Nanobody design against an HPt domain-containing protein

The target is an HPt domain-containing protein from Reichenbachiella sp. 5M10.

Target sequence: MTSKPNMSNIQAMSRGNKTFEDALLTVVRQELPEEILVFEECIAHLRWMDAAECVHKIKHKISLLGMEEAFLRAEEYENQLKKGESFGEVEFRKLLDSMKTFLEL

Starting nanobody, numbered sequentially along the chain: QVKLEESGGGLVQAGGSLRLSCAASERTIRVLAVAWFRQAPGAEREFVAVIIWKGGKPYYADSVKGRFTISRDNAKVTVYLQMNNLKREDTAVYFCAVLVFDFSSPEASFHLYWGQGTQVTVSS

A model of the two together, with the target as the first chain:
Amino acid sequence: MTSKPNMSNIQAMSRGNKTFEDALLTVVRQELPEEILVFEECIAHLRWMDAAECVHKIKHKISLLGMEEAFLRAEEYENQLKKGESFGEVEFRKLLDSMKTFLEL
Amino acid sequence: QVKLEESGGGLVQAGGSLRLSCAASERTIRVLAVAWFRQAPGAEREFVAVIIWKGGKPYYADSVKGRFTISRDNAKVTVYLQMNNLKREDTAVYFCAVLVFDFSSPEASFHLYWGQGTQVTVSS
Repeated sequence: MTSKPNMSNIQAMSRGNKTFEDALLTVVRQELPEEILVFEECIAHLRWMDAAECVHKIKHKISLLGMEEAFLRAEEYENQLKKGESFGEVEFRKLLDSMKTFLEL
Repeated sequence: QVKLEESGGGLVQAGGSLRLSCAASERTIRVLAVAWFRQAPGAEREFVAVIIWKGGKPYYADSVKGRFTISRDNAKVTVYLQMNNLKREDTAVYFCAVLVFDFSSPEASFHLYWGQGTQVTVSS
């Protein structure tokens, strides 16, 4: 339920300031596509530790989009990658797709 | 309970510099993002700068880009705003805002905390 992207955290930080909301969304829209591309490259080349670093960066954008449960799942996936395991990749990719849809990317 | 302590404000001549800091008092929290805002007398509170705590690059309002730098101290929950080449238009009360994930309650959740503000006055 609460794993769908939403504006609640950004709105709480902005206190209704639309310029701030737009600035945060702009940052996320600019950074996320590049982080996903690097993640995909790391996965394709079996560079698990580098992939974990990408997940680390992406998970903070997950939290900005109000997804508490998804943040915890991304943390678990990051830890799996650090062990050289790929458990959680399918779920993480679904999360990335939902974020891209929400952000109109 | 998270308490934010802002400091570093004061009176400075145009062209001068100040460094603001914002320190959080609590260690059981996970900081997700930190922002600075300012409010001049009779104006709406305006965005200044933001940084996503882990791995993010800072983002600035156009009016301060190139003059202000947001940074953080990973060893402490402390965020800085370095303000260079200050202009009269920069006179305002500056507020930090910290978005956290709070583990201290039975139902961990996201919380926003604000500092009380620090006055910056730029004289001509």

However plausible they look, all structures and binding effects here are computed predictions, not measurements.

1. Predicted engagement of the target wanes in the Ala35→Tyr mutant. The binder's Ala35, in CDR1, rests against target Phe20, and with tyrosine there the complex cannot be placed reliably. A second ring may simply not fit. The starting design remains the incumbent.

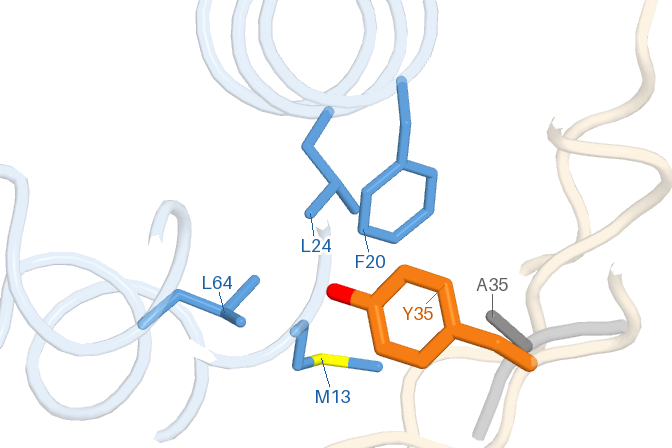
Ala35→Tyr overlaid on the earlier pose, with the old side chain gray, the new one orange, and target Met13, Phe20, Leu24 and Leu64 blue. Here and below, any dashes link polar atoms that lie close in one sampled model; the discussion ignores those that don't recur across predictions.

2. The binder with Arg30→Ser is predicted to be comparable to the incumbent. In CDR1, Arg30 forms a salt bridge with target Glu75, whereas serine only grazes target His60. The bridge therefore seems to add little here, and the change is not kept.

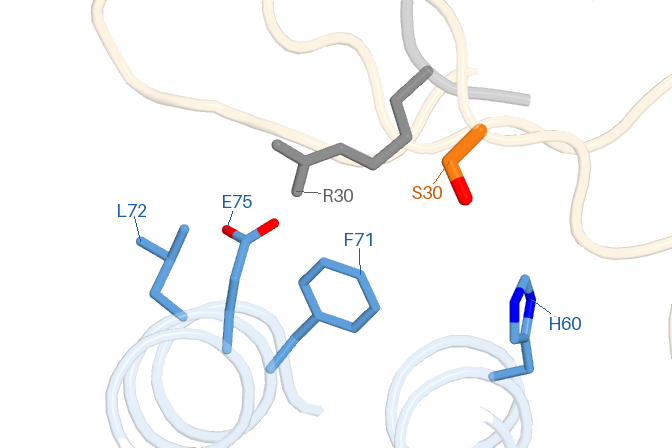
Arg30→Ser with target His60, Phe71, Leu72 and Glu75.

3. Following Ala35→Ile and Ile52→Glu, the target is expected to be bound worse than by the incumbent. Binder Ala35 meets target Phe20, and Ile52 in CDR2 lies against target Val27, Lys61 and Leu64. The mutant has no dependable pose. Crowding at 35 or a charge in the largely nonpolar site at 52 could be responsible, and both changes are dropped.

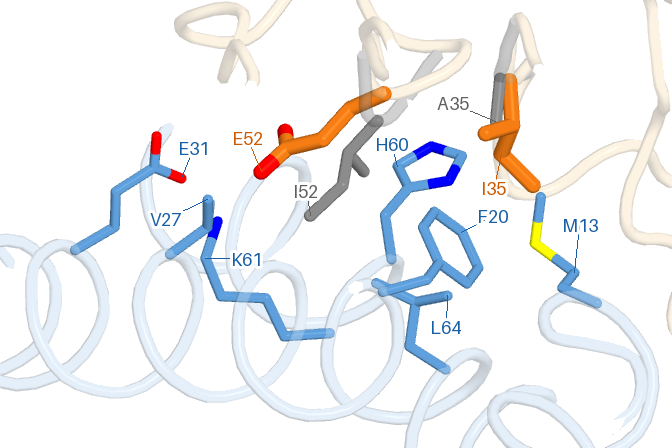
Ala35→Ile and Ile52→Glu overlaid on the earlier pose, with target residues including Phe20, Val27, Lys61 and Leu64.

4. For Phe110→Lys with Leu112→Ser, the prediction is improved binding. In CDR3, Phe110 lies against target Ser63 and Glu68, with a backbone hydrogen bond to the latter, while lysine finds no lasting partner. Leu112 touches target Ala12 and Met13, and serine keeps the packing on Met13. Elsewhere, binder Ile52 gains target Leu24, binder Phe101 gains target Ser63, and binder Phe103 gains target Leu72. The benefit may come from the loop settling differently, though neither change can be credited alone. This mutant becomes the incumbent.

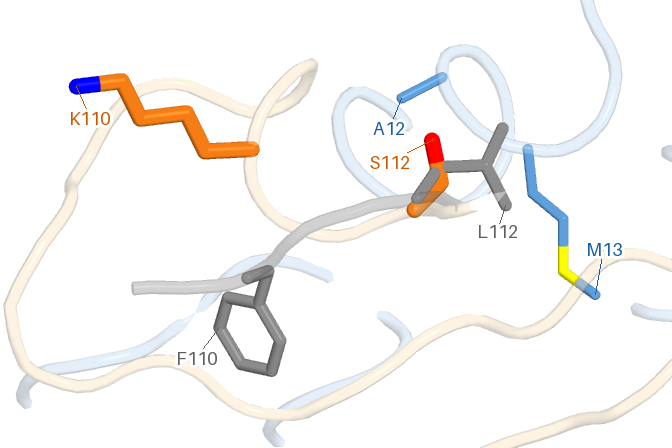
Phe110→Lys and Leu112→Ser with target Ala12 and Met13, the old binder overlaid on the new pose.

5. With Ala35→Leu introduced, modelled affinity falls sharply. Leucine still touches target Phe20, and binder Leu99 and His111 gain target Phe20 and Met13, respectively. However, binder Phe47 and Val50 lose Phe20, and binder Leu32 loses target Ser63. The larger side chain appears to displace its neighbors from the target's ring, so being hydrophobic is not enough. Ala35 stays.

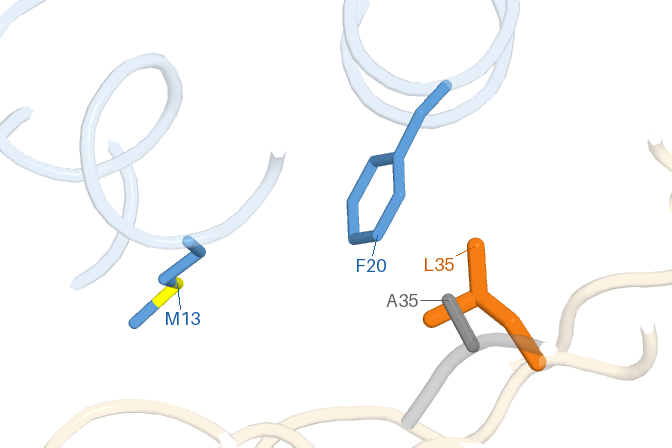
Ala35→Leu with target Met13 and Phe20.

6. Predicted binding after Ala108→His is essentially unchanged. This CDR3 residue trades contact with target Ser8 for a hydrogen bond to target Glu68. Binder Phe101 shifts from target Ser63 to Glu68, and binder Lys110 reaches target Asn9. The exchanges seem to balance out, and the incumbent stands.

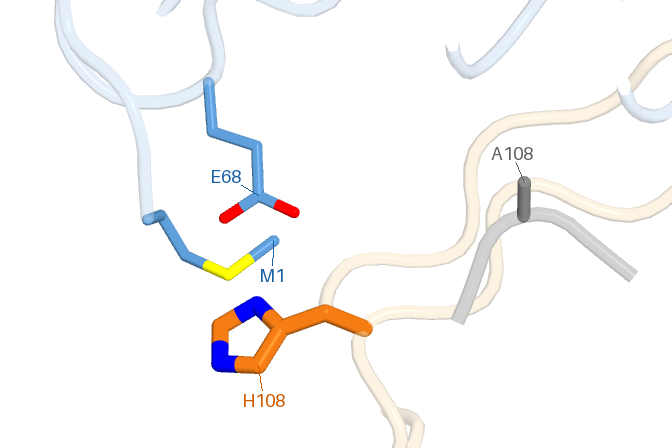
Ala108→His with target Met1 and Glu68, the old binder overlaid on the new pose.

7. Engagement by the mutant carrying Ala35→Tyr and His111→Arg is predicted to weaken greatly. In the incumbent, Ala35 sits on target Phe20 and His111 in CDR3 hydrogen-bonds to target Asn9. No trustworthy pose emerges for the mutant. Tyrosine at 35 is already unfavorable alone, so the arginine's share is unclear. Neither is retained.

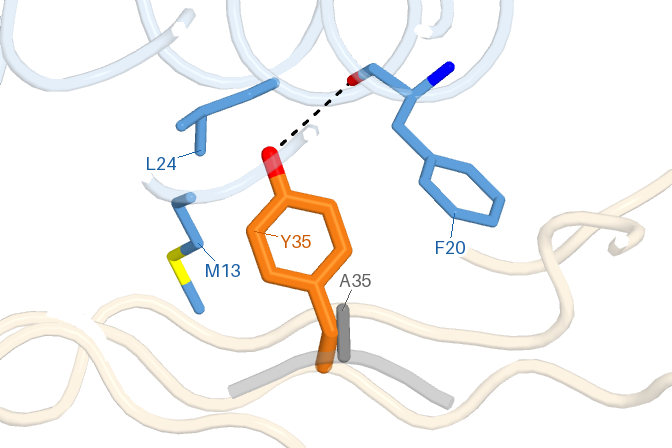
Ala35→Tyr with target Met13, Phe20 and Leu24.

8. The binder with Leu99→Arg is modelled as roughly equal to the incumbent. Leu99 in CDR3 contacts target Asn9, Met13 and Leu64. Arginine keeps Asn9 and Met13, gives up Leu64 and adds a hydrogen bond to Asn9. Its long aliphatic stem probably stands in for much of the leucine. Leu99 stays.

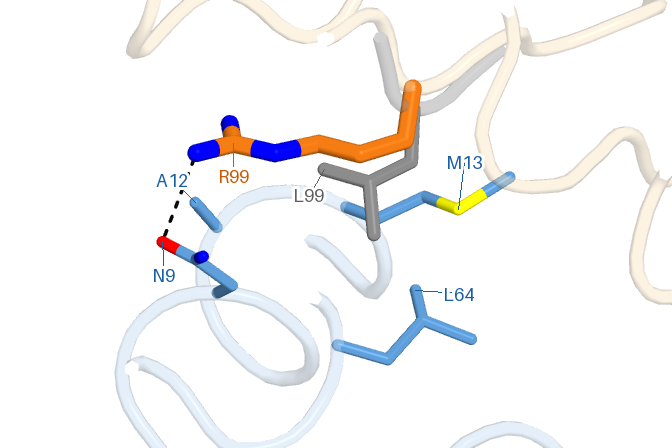
Leu99→Arg with target Asn9, Ala12, Met13 and Leu64.

9. Following Phe103→Gly, the target is expected to be bound far better than by the incumbent. Phe103 in CDR3 leans on target Phe71 and Leu72, while glycine makes no stable contact. Binder Phe101 now leaves target Ser63 and picks up Glu68 and Leu72, and binder Ile52 gains target Lys61. Removing the ring, or freeing the backbone, may let Phe101 seat itself better on this helical surface. The mutant becomes the incumbent.

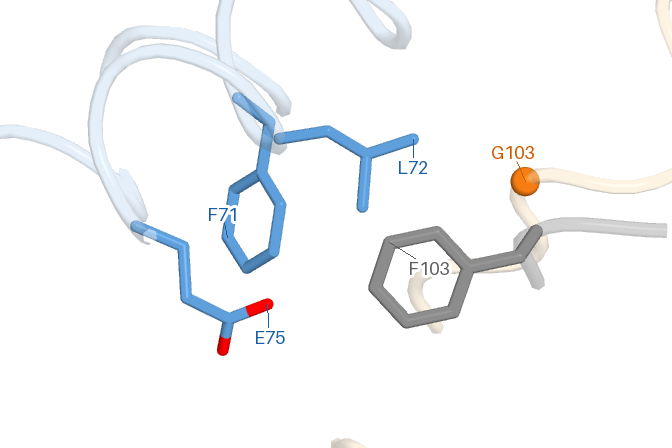
Phe103→Gly with target Phe71, Leu72 and Glu75.

10. For Lys110→Phe, the prediction is weakened binding. Lysine has no regular partner, whereas the restored phenylalanine touches target Asn9, Ser63, Glu68 and Phe71. Binder Leu32 and Ala33 also gain target Phe71 and Met13, respectively. In return, binder Leu99 loses target Met13, binder Phe101 loses target Glu68, and binder Ala108 loses target Ser8. The ring seems to win its contacts at the expense of the rest of CDR3, so Lys110 stays.

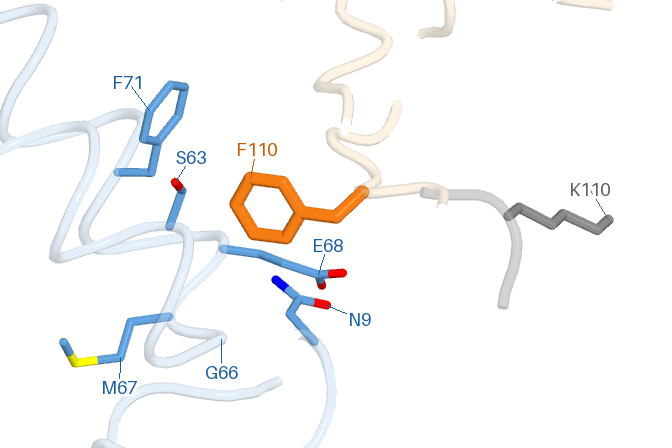
Lys110→Phe with target residues including Asn9, Ser63, Glu68 and Phe71, the old binder overlaid on the new pose.

11. With Pro106→Leu and Ser109→Ala introduced, computed affinity holds steady. Neither residue at binder position 106 engages the target consistently, and both serine and alanine at 109 merely brush target Ala12. These CDR3 positions look peripheral, and neither change is adopted.

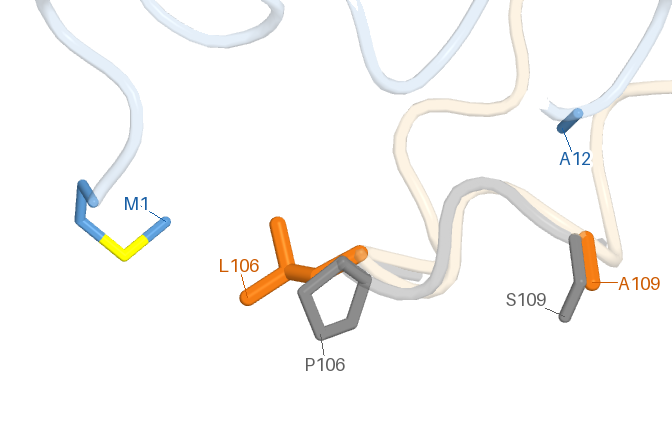
Pro106→Leu and Ser109→Ala with target Met1 and Ala12.

12. Predicted binding after Ser109→Ala alone is about the same. The faint contact with target Ala12 persists, suggesting that the hydroxyl is dispensable. Binder Arg30 no longer sits near the like-charged target Lys59, but this brings no evident benefit. The incumbent stands.

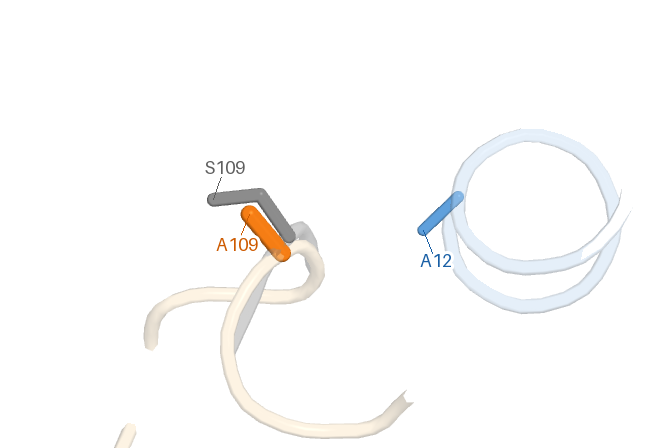
Ser109→Ala with target Ala12.

13. Engagement by the mutant carrying Ser105→Thr and Lys110→Phe is predicted to wane. Binder position 105 has no settled contact either way. Phe110, unlike lysine, again meets target Asn9, Ser63, Glu68 and Phe71. Binder Ala33 gains target Met13, but binder Leu32, Phe101 and Ala108 lose target Ser63, Glu68 and Ser8, respectively. The resemblance to mutant 10 points to the phenylalanine, and both changes are dropped.

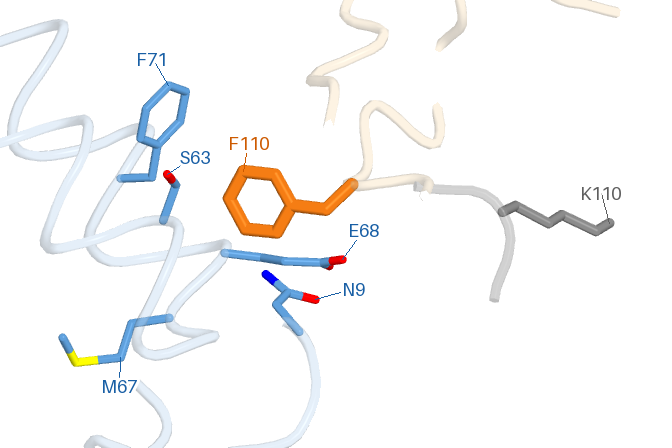
Lys110→Phe with target Asn9, Ser63, Met67, Glu68 and Phe71, the old binder overlaid on the new pose.

14. The binder with Pro106→Leu alone is expected to be on a par with the incumbent. Neither side chain holds on to the target. As in mutant 11, the loop apparently does not depend on proline's rigidity here. The change is not carried forward.

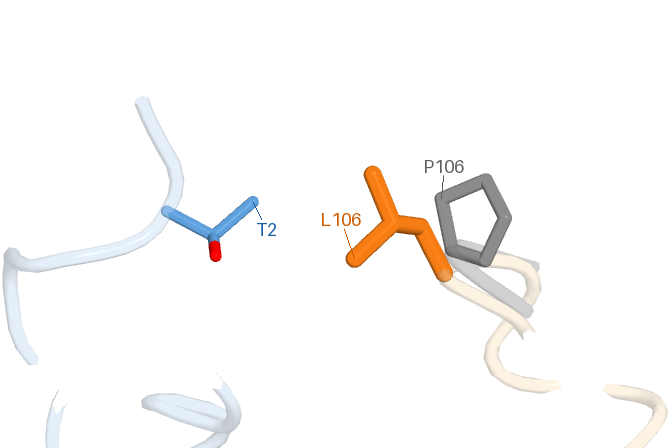
Pro106→Leu with target Thr2.

15. Following Lys54→Arg, the target is predicted to be bound about as well as by the incumbent. Either residue at this CDR2 position lies against target His56 and His60, and arginine adds a salt bridge to target Glu53. Meanwhile, binder Ser112 loses its hydrogen bond to the backbone of target Ala12. The effects may cancel, or the bridge may be worth little in water. Lys54 stays.

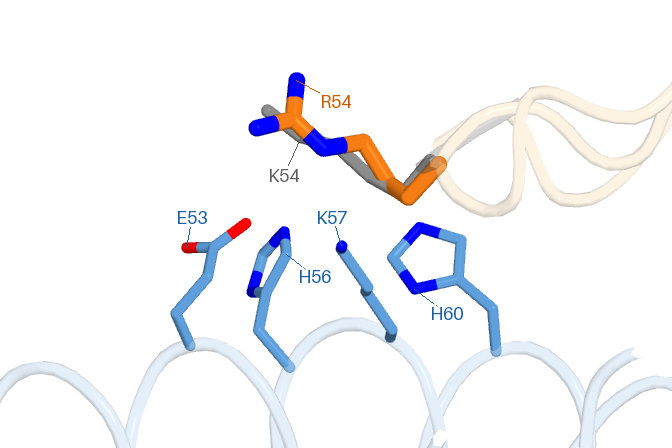
Lys54→Arg with target Glu53, His56, Lys57 and His60.

16. For Ile52→Leu with Ser104→Asp, the prediction is greatly weakened binding. Binder Ile52 fits against target Leu24, Val27, Lys61 and Leu64, but leucine retains only Val27 and Lys61. Position 104 has no persistent contact in either form. Binder Ala108 loses target Ser8, and framework Trp114 loses its hydrogen bond to the backbone of target Met13, although binder Arg30 moves clear of target Lys59. Leucine's different branching may fit poorly, but an indirect effect of the aspartate cannot be excluded. Neither is kept.

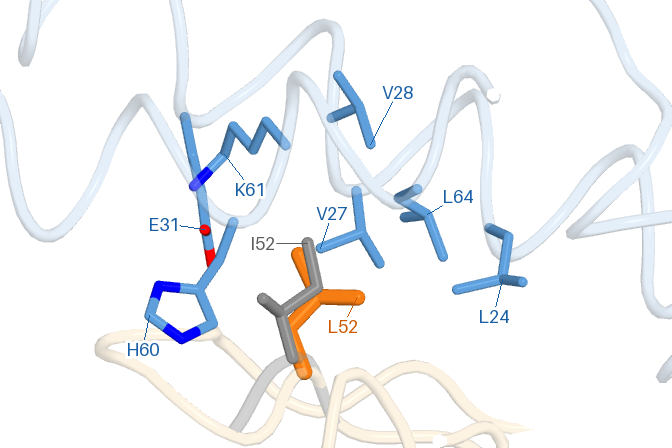
Ile52→Leu with target residues including Leu24, Val27, Lys61 and Leu64.

17. With Gly55→Ser and His111→Lys introduced, modelled affinity falls steeply. Gly55 in CDR2 skims target Glu31 and Lys57, while binder His111 hydrogen-bonds to target Asn9 and Glu68 and rests against the latter. Neither replacement keeps a steady contact, and the binder adopts a different pose. Losing histidine's bonds is a plausible cause, as is losing glycine's backbone freedom. The incumbent stands.

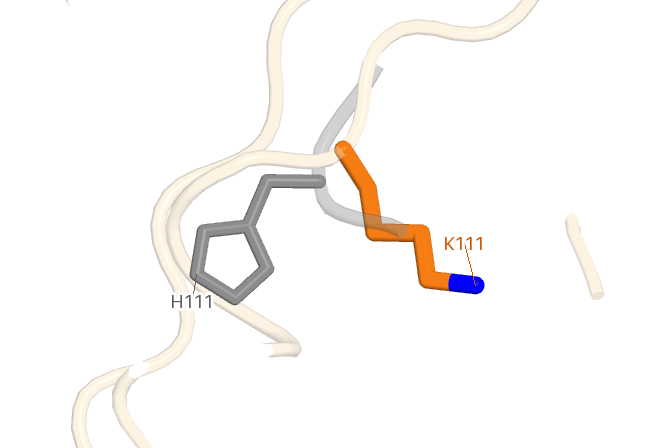
His111→Lys, the old binder overlaid on the new pose, with no target residue near enough to draw.

18. Predicted binding after Tyr59→Val and Phe101→Tyr is reduced. Tyr59 in CDR2 spans target Ala23, Thr26 and Val27, and the shorter valine misses Thr26. At binder position 101, tyrosine keeps target Glu68 and Phe71 but loses Leu72. Binder Ile52 also loses target Lys61, and binder Trp114 its hydrogen bond to target Met13. Thinner packing at either changed site could account for the result, and both changes are dropped.

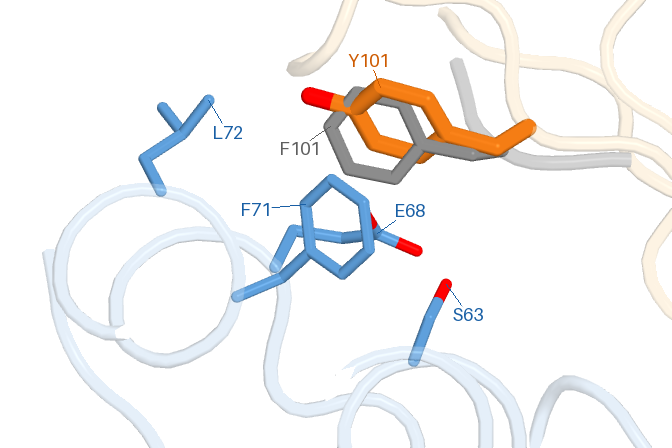
Phe101→Tyr with target Ser63, Glu68, Phe71 and Leu72.

The best design overall is mutant 9, which carries Phe103→Gly, Phe110→Lys and Leu112→Ser. It is predicted to bind far better than the starting nanobody, with moderate confidence in the modelled interface.

Final sequence: QVKLEESGGGLVQAGGSLRLSCAASERTIRVLAVAWFRQAPGAEREFVAVIIWKGGKPYYADSVKGRFTISRDNAKVTVYLQMNNLKREDTAVYFCAVLVFDGSSPEASKHSYWGQGTQVTVSS

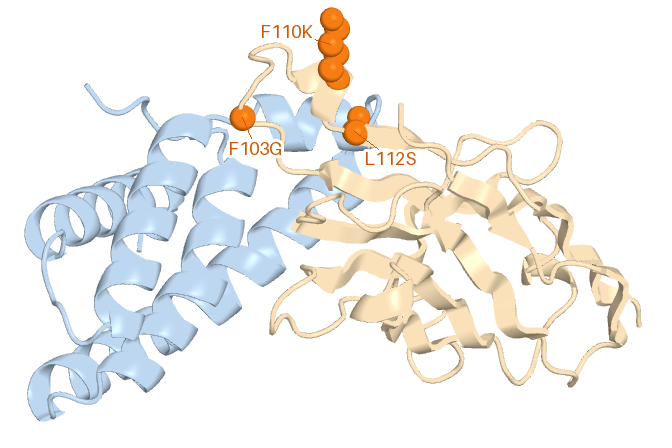
The final complex, with the target pale blue, the binder pale orange and the side chains that differ from the start as orange spheres.

The predictions favor a binder that fits closely around target Phe20, using a small alanine at 35 alongside Phe37, Phe47 and Val50. Every mutant with a larger residue at 35 fares worse. On the neighboring helical surface, binder Ile52 supplies a branched hydrophobe for target Leu24, Val27, Lys61 and Leu64, and binder Tyr59 lays a ring across target Ala23, Thr26 and Val27. In CDR3, Phe101 covers target Glu68, Phe71 and Leu72, while His111 hydrogen-bonds to target Asn9 and Glu68. Keeping binder Ile52, Tyr59, Phe101 and His111 looks prudent, even against conservative replacements, although the evidence for each comes only from paired changes.

Elsewhere in CDR3, the predictions favor glycine at 103 and lysine at 110 over phenylalanine, apparently because rings there hinder the rest of the loop. Ser112 sits against target Met13 and bonds to the backbone of target Ala12, but its own contribution is untested. The changes tried at binder positions 30, 54, 99, 106, 108 and 109 leave predicted binding about level, even when they add a hydrogen bond or salt bridge. The main things to avoid are extra bulk facing target Phe20 and CDR3 rings that gain contacts by displacing their neighbors.